Substitutions in a Nanobody Designed Against a DUF2203 Protein

The target was a bacterial protein containing a DUF2203 domain, and the sequence used may represent only one domain of it. Its site combined a largely hydrophobic helical surface, edged with glutamates, and neighboring strands and loops bearing aromatic and basic side chains.

The target sequence was: MGELIQILQRKRFSLAEAESLLPVIRRITQEAVQDFLILEEKLKRHQHAPDQWKEIEEEIAGVLNHWSEKIFKLGCQPKGIWLVDFDNGKGYYCWRYGDEGIDYFHGYHEGFAGRTAIRR

The starting nanobody was: QVQLQESGGGLVQAGGSLRLSCAASGSTLRYYNVGWYRQAPGKQRELVAHSIVIGSPEYADSVKGRFTISRDNAKNTVYLQMNSLKPEDTAVYYCNALRTRSSGGVDDYWGQGTQVTVSS

Predicted starting complex, target first:
Amino acid sequence: MGELIQILQRKRFSLAEAESLLPVIRRITQEAVQDFLILEEKLKRHQHAPDQWKEIEEEIAGVLNHWSEKIFKLGCQPKGIWLVDFDNGKGYYCWRYGDEGIDYFHGYHEGFAGRTAIRR
Amino acid sequence: QVQLQESGGGLVQAGGSLRLSCAASGSTLRYYNVGWYRQAPGKQRELVAHSIVIGSPEYADSVKGRFTISRDNAKNTVYLQMNSLKPEDTAVYYCNALRTRSSGGVDDYWGQGTQVTVSS
């Protein structure tokens, strides 16, 4: 287990609560994805220009930090590009950009590869 | 396409240490969640340590305090420092790199694994 204090400070979600937030999370994530895509393409065009490459990487970090701040403020945990976990007291309901809904769960230390379908 | 190559496994006495490396080629690991998983004979693969693009590393309870995951983005390599090894740590250790693509798919790459054997 990571930081116990961090876990105790975060909101815990029922599935219904997580689903009610999903439209907002999807919109925030879609905006970040669009910004990241533009910068990722720019990075490919400048892969042999060290000063421009470094500047673009800093812009990408800004997009990721801004996205993660928004997700965190909703009580959720951003888990990389573009994964959001909802702590439910037993593990995480998880959503990935492109999923139609919150259909998966994984334990606190099982990671994405250990996620299983939620029975409804 | 990302190719992952693990190294650093071997035979070690209980109480000893090993450092595993996961070197990537084909793309930077900077924007991937990278995990170490292990599989002992007759058991399911389990997450050992997880380096997340955003946030603190996560560890299985069985290795917390003994193992440390770290990244070197300049070398495009992720490490697992394993201290105070026990016979129950004996397994094949796999590196996994996971990223949700901005287009909605998943990049999910695995190395071939490296054997760790801890003798009593």

Residues were numbered sequentially along each chain, without an antibody numbering scheme. All structures and binding effects described here were computed rather than measured. Each trial was compared with the parent sequence, the best design up to that point, and substitutions always refer to the nanobody.

In the first trial, R30Y in CDR1 was predicted to impair binding. The arginine had only grazed target E57, and the variant could not be placed confidently on the target. A positive charge may suit this acidic edge, but the uncertain structure left that unresolved.

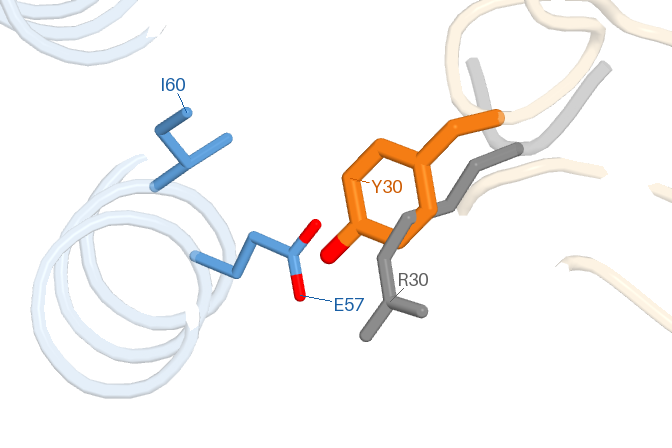
R30Y near target E57 and I60, with the old side chain gray, the new one orange and target residues blue. Here and below, any dashes link polar atoms that lie close in one sampled model; the text follows the consensus of the predictions, so the two can differ.

R99L in CDR3 was predicted to be neutral. Arginine had rested against target F36 and formed a salt bridge with target E40, whereas leucine merely brushed target I81. New contacts from nanobody S102 to target L37 and from nanobody G104 to target R96 may have compensated. The parent sequence was retained.

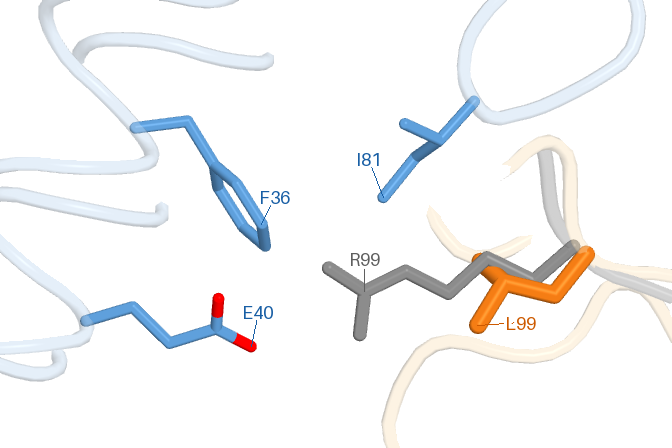
R99L with target F36, E40 and I81.

Y31F in CDR1 was predicted to be harmless, though it was not adopted. Phenylalanine kept the tyrosine's contacts with target I60, L64 and I81, losing the one with target F36. The hydroxyl group therefore seemed dispensable on this nonpolar patch.

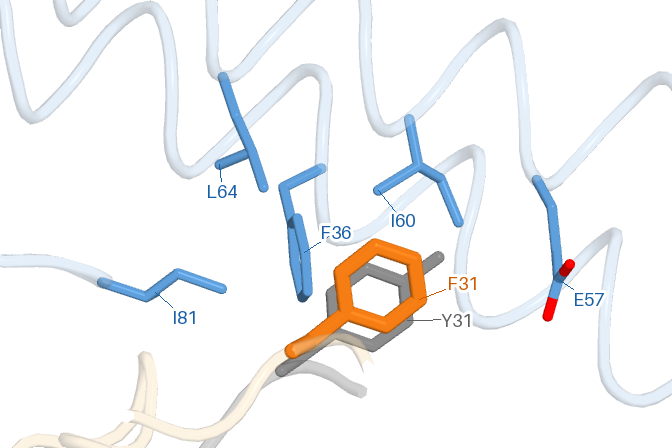
Y31F with target F36, E57, I60, L64 and I81.

With T100L in CDR3, predicted affinity was lower. Threonine had lain against target R96 while its backbone hydrogen-bonded to that of target I81. The variant had no reliable modelled position, so a poor fit of the longer leucine was only a possibility.

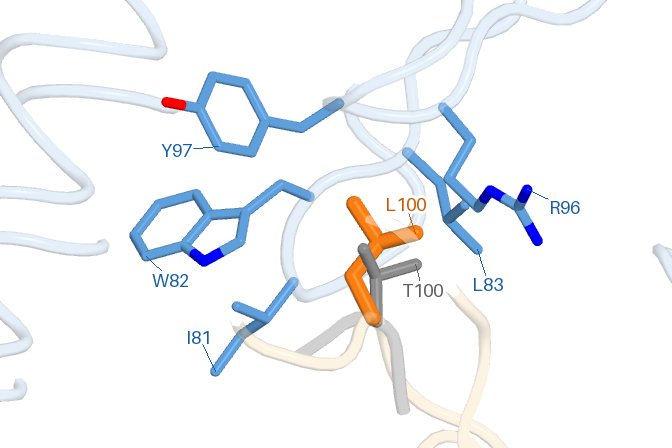
T100L, overlaid on the earlier design's pose, with target I81, W82, L83, R96 and Y97.

Y59L in CDR2 was predicted to leave binding essentially unchanged. Neither side chain touched the target consistently, as befits a position outside the interface, and the tyrosine stayed.

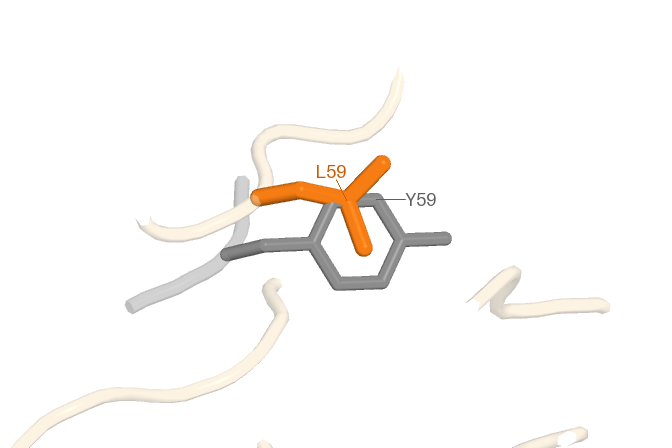
Y59L, with no target residue close enough to be drawn.

Together, V53Y in CDR2 and V106I in CDR3 were predicted to improve binding. Valine 53 had scarcely reached the target, but tyrosine lay against target A61 and L64. Isoleucine 106 kept the contact with target R96 and added target F112, although the backbone hydrogen bond from nanobody T100 was lost. Both larger side chains plausibly buried more nonpolar surface, but their contributions could not be separated. This variant became the parent sequence.

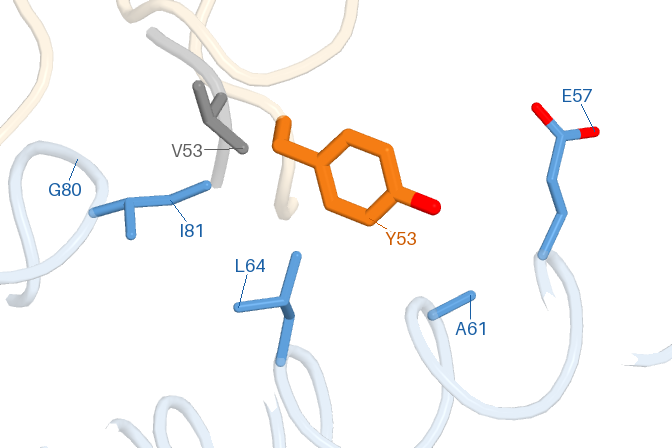
V53Y with target E57, A61, L64, G80 and I81.

S102K in CDR3 was predicted to be deleterious. Both serine and lysine touched target L37, so the contacts offered no clear explanation. A long, charged side chain may have been costly beside that leucine.

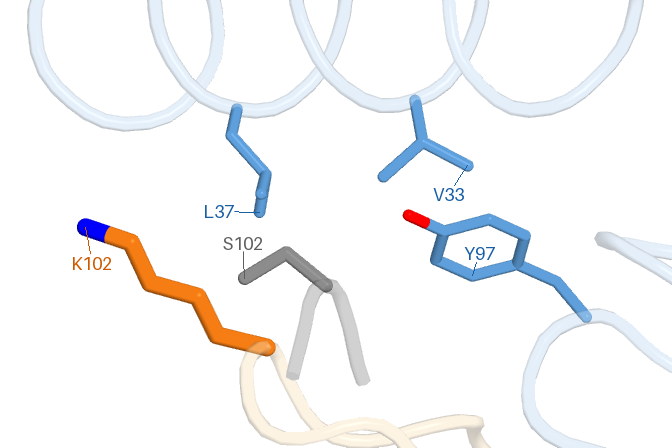
S102K with target V33, L37 and Y97.

G105W, also in CDR3, was predicted to diminish binding. Glycine had lightly touched target R96, while tryptophan found no steady partner. Its bulk added no packing, and the loop may have needed glycine's conformational freedom.

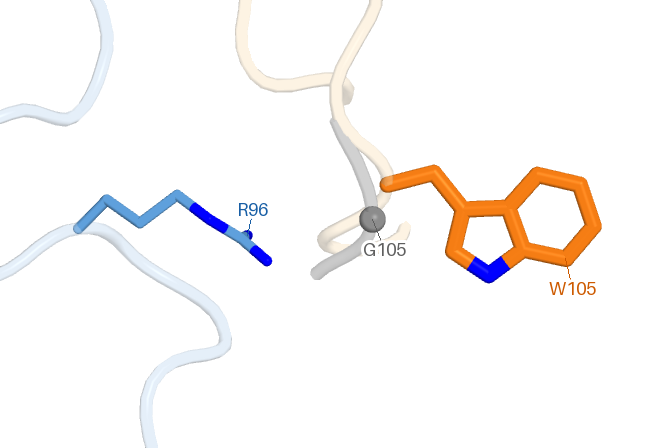
G105W with target R96.

For Y31Q, predicted affinity was much lower. The tyrosine had packed against target F36 and I60, but glutamine only skimmed target E40, and nanobody R99 lost its salt bridge to that glutamate. Since phenylalanine had been tolerated here, the likely problem was replacing a hydrophobic ring with a polar amide.

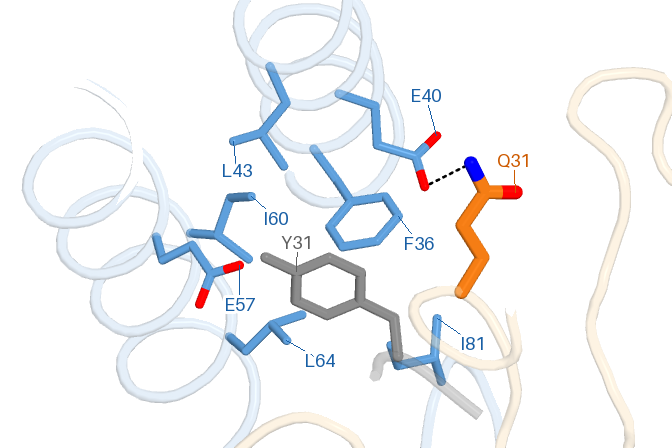
Y31Q with target F36, E40, L43, E57, I60, L64 and I81.

I54F in CDR2 was predicted to boost binding. Isoleucine had touched target L64 and W67; phenylalanine kept both and also reached target S68, P78, G80 and I81. The ring apparently filled the space between the helix and the adjacent strand more completely. Nanobody N33 also regained a hydrogen bond to the backbone of target K79 that had been present in the starting design. F54 was carried into the parent sequence.

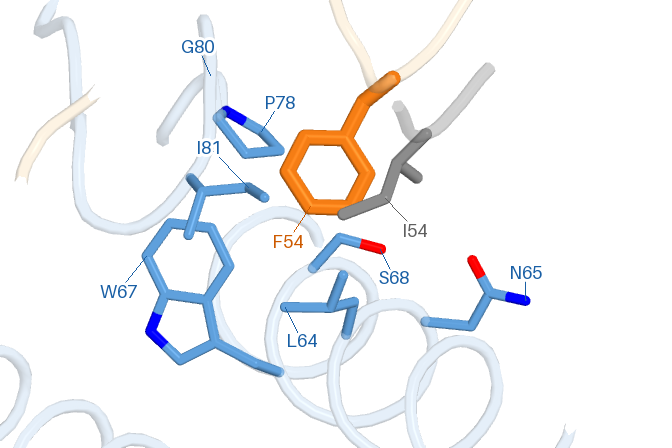
I54F with target L64, N65, W67, S68, P78, G80 and I81.

Y53W was predicted to be harmful. Tyrosine now bridged target L64 and I81, whereas tryptophan lay against target A61 and L64. Nanobody Y31 lost its contact with target I81 as well, suggesting that the larger ring disturbed the packing around that residue.

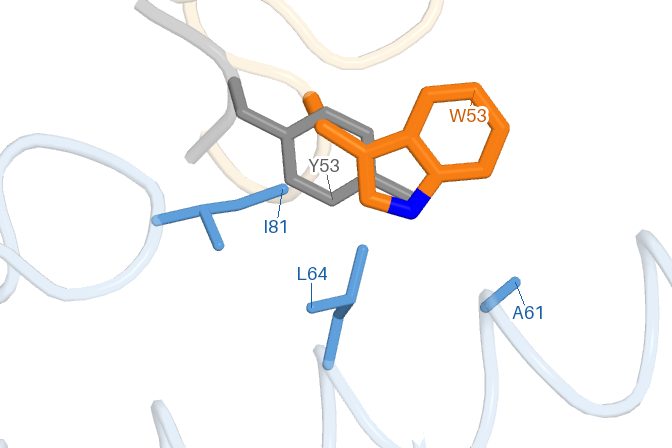
Y53W with target A61, L64 and I81.

Combining Y53P with T100S lowered predicted affinity. Proline gave up target L64 and hardly touched target I81. Threonine 100 had by now settled against target W82 and Y97, of which serine kept only W82. Nanobody F54 also lost target W67 and S68. Packing had thinned in both loops, so this trial could not apportion the blame.

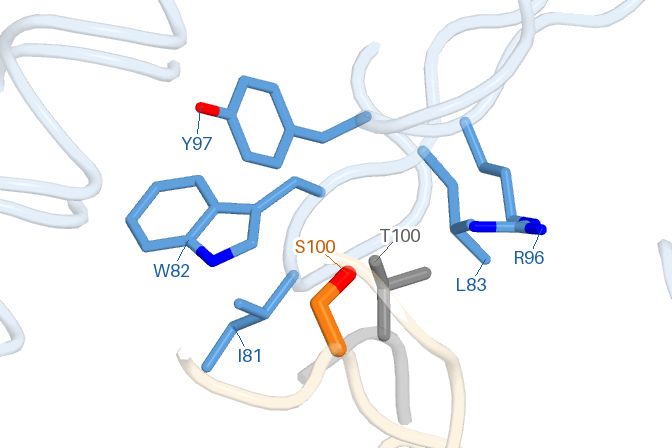
T100S with target I81, W82, L83, R96 and Y97.

The pair Y31L and T100S was predicted to be neutral and was not kept. Leucine retained target I81 and exchanged target I60 and L64 for F36. Serine retained target W82 and exchanged target Y97 for L83 and R96. A hydrophobic residue without a ring thus seemed acceptable at position 31, although opposing effects of the two substitutions could have cancelled.

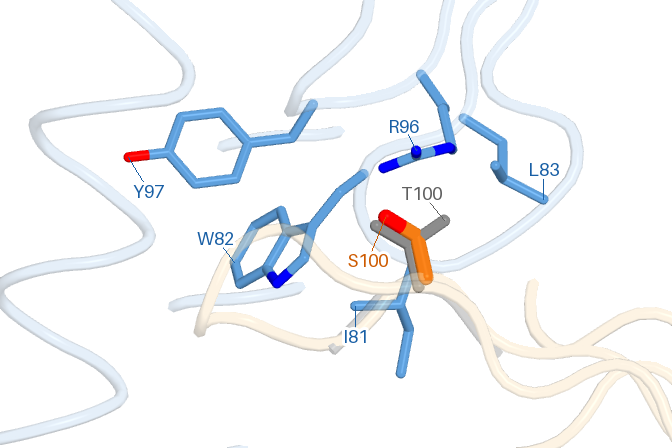
T100S, made alongside Y31L, with target I81, W82, L83, R96 and Y97.

I52L in CDR2, made with S102H, was predicted to impair binding. Leucine largely lost the isoleucine's packing against target K79. Histidine kept target L37, added target V33 and F36, and traded serine's hydrogen bond to target W82 for one to target E40. Either substitution could have been responsible, and the added contacts did not yield a better design.

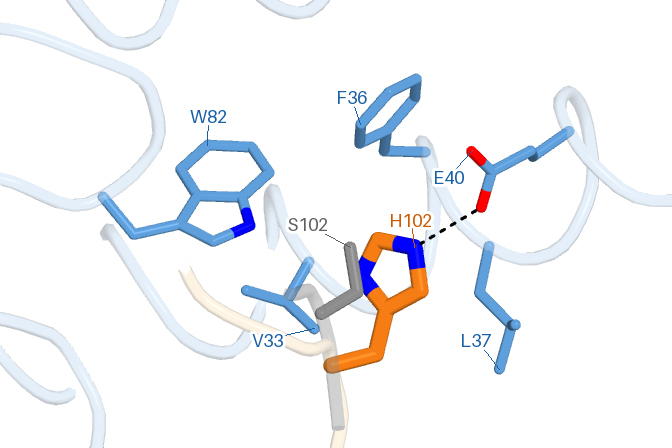
S102H with target V33, F36, L37, E40 and W82.

T100V was predicted to be beneficial. Valine preserved threonine's contacts with target W82 and Y97 and added target L83 and R96. The two side chains have nearly the same branched shape, but valine has a methyl group in place of the hydroxyl, which probably suited these largely nonpolar surroundings. The earlier leucine result, though obtained in a different background, suggested that shape mattered alongside hydrophobicity. V100 entered the parent sequence.

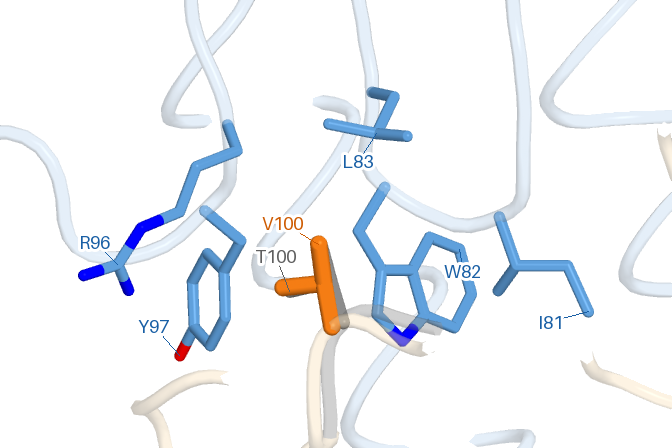
T100V with target I81, W82, L83, R96 and Y97.

When I52P was paired with R99A, predicted affinity was lower. Proline made only slight contact with target K79, and the hydrogen bond from nanobody N33 to that residue's backbone disappeared. Alanine lost the salt bridge to target E40 and made no steady contact. Because R99L had removed that bridge without a predicted penalty, its loss was not necessarily the cause.

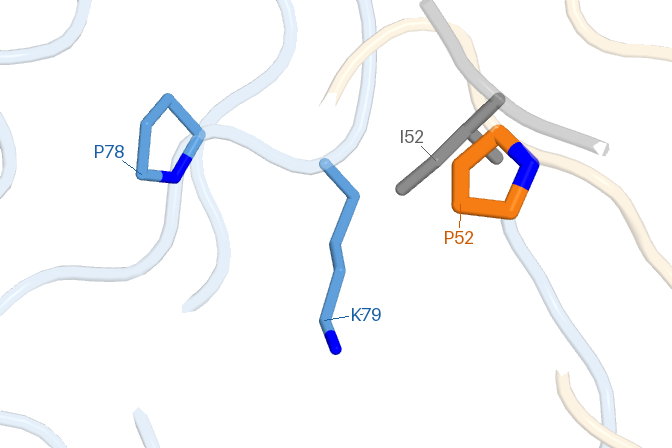
I52P with target P78 and K79.

Y53P on its own was predicted to diminish binding. Proline touched target I81 but not target L64, whereas tyrosine had covered both. The lost packing, perhaps together with proline's constraint on the backbone, could explain the result and may also have contributed when it was paired with T100S.

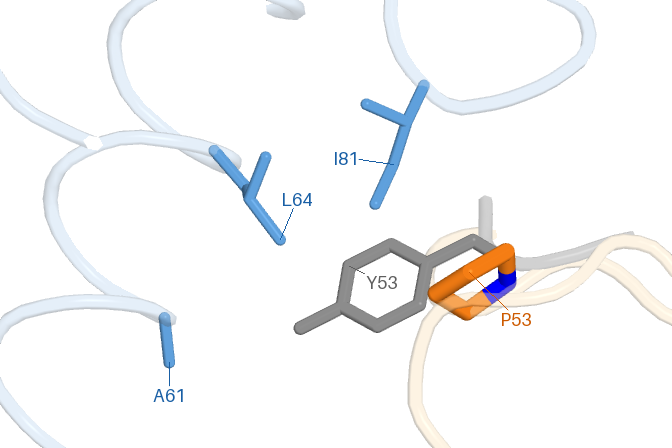
Y53P with target A61, L64 and I81.

The best design overall carried V53Y, I54F, T100V and V106I. Its predicted affinity was much higher than that of the starting nanobody, and its interface was modelled with confidence.

Its sequence was: QVQLQESGGGLVQAGGSLRLSCAASGSTLRYYNVGWYRQAPGKQRELVAHSIYFGSPEYADSVKGRFTISRDNAKNTVYLQMNSLKPEDTAVYYCNALRVRSSGGIDDYWGQGTQVTVSS

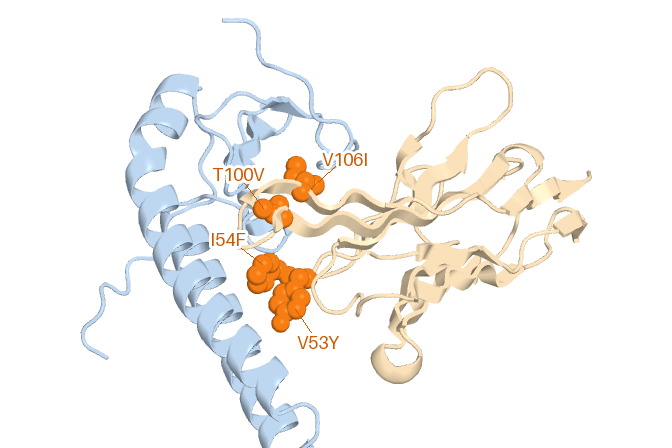
The final complex, with the target pale blue, the nanobody pale orange and side chains that differ from the start shown as orange spheres.

The predictions favored well-fitted hydrophobic packing in two regions. Around target I60, L64, W67 and I81, they favored a sizeable hydrophobic residue at nanobody position 31, tyrosine at 53 and phenylalanine at 54. Around target W82, L83, R96, Y97 and F112, they favored a compact valine at nanobody position 100, accompanied in the best design by L98 and I106, the latter never tested alone.

Polar contacts bordered this packing. Nanobody N33 and E58 engaged target K79, which also lay against nanobody I52. Nanobody S102 hydrogen-bonded to target W82, and nanobody R30 and R99 paired with target E57 and E40, respectively, although the R99 bridge was replaceable in the starting design.

The predictions disfavored glutamine at nanobody position 31 most strongly. They also argued against tryptophan or proline at 53, lysine at 102, tryptophan at 105 and, with less structural certainty, tyrosine at 30 and leucine at 100. Added bulk was favored only where it appeared to match the shape of the target surface.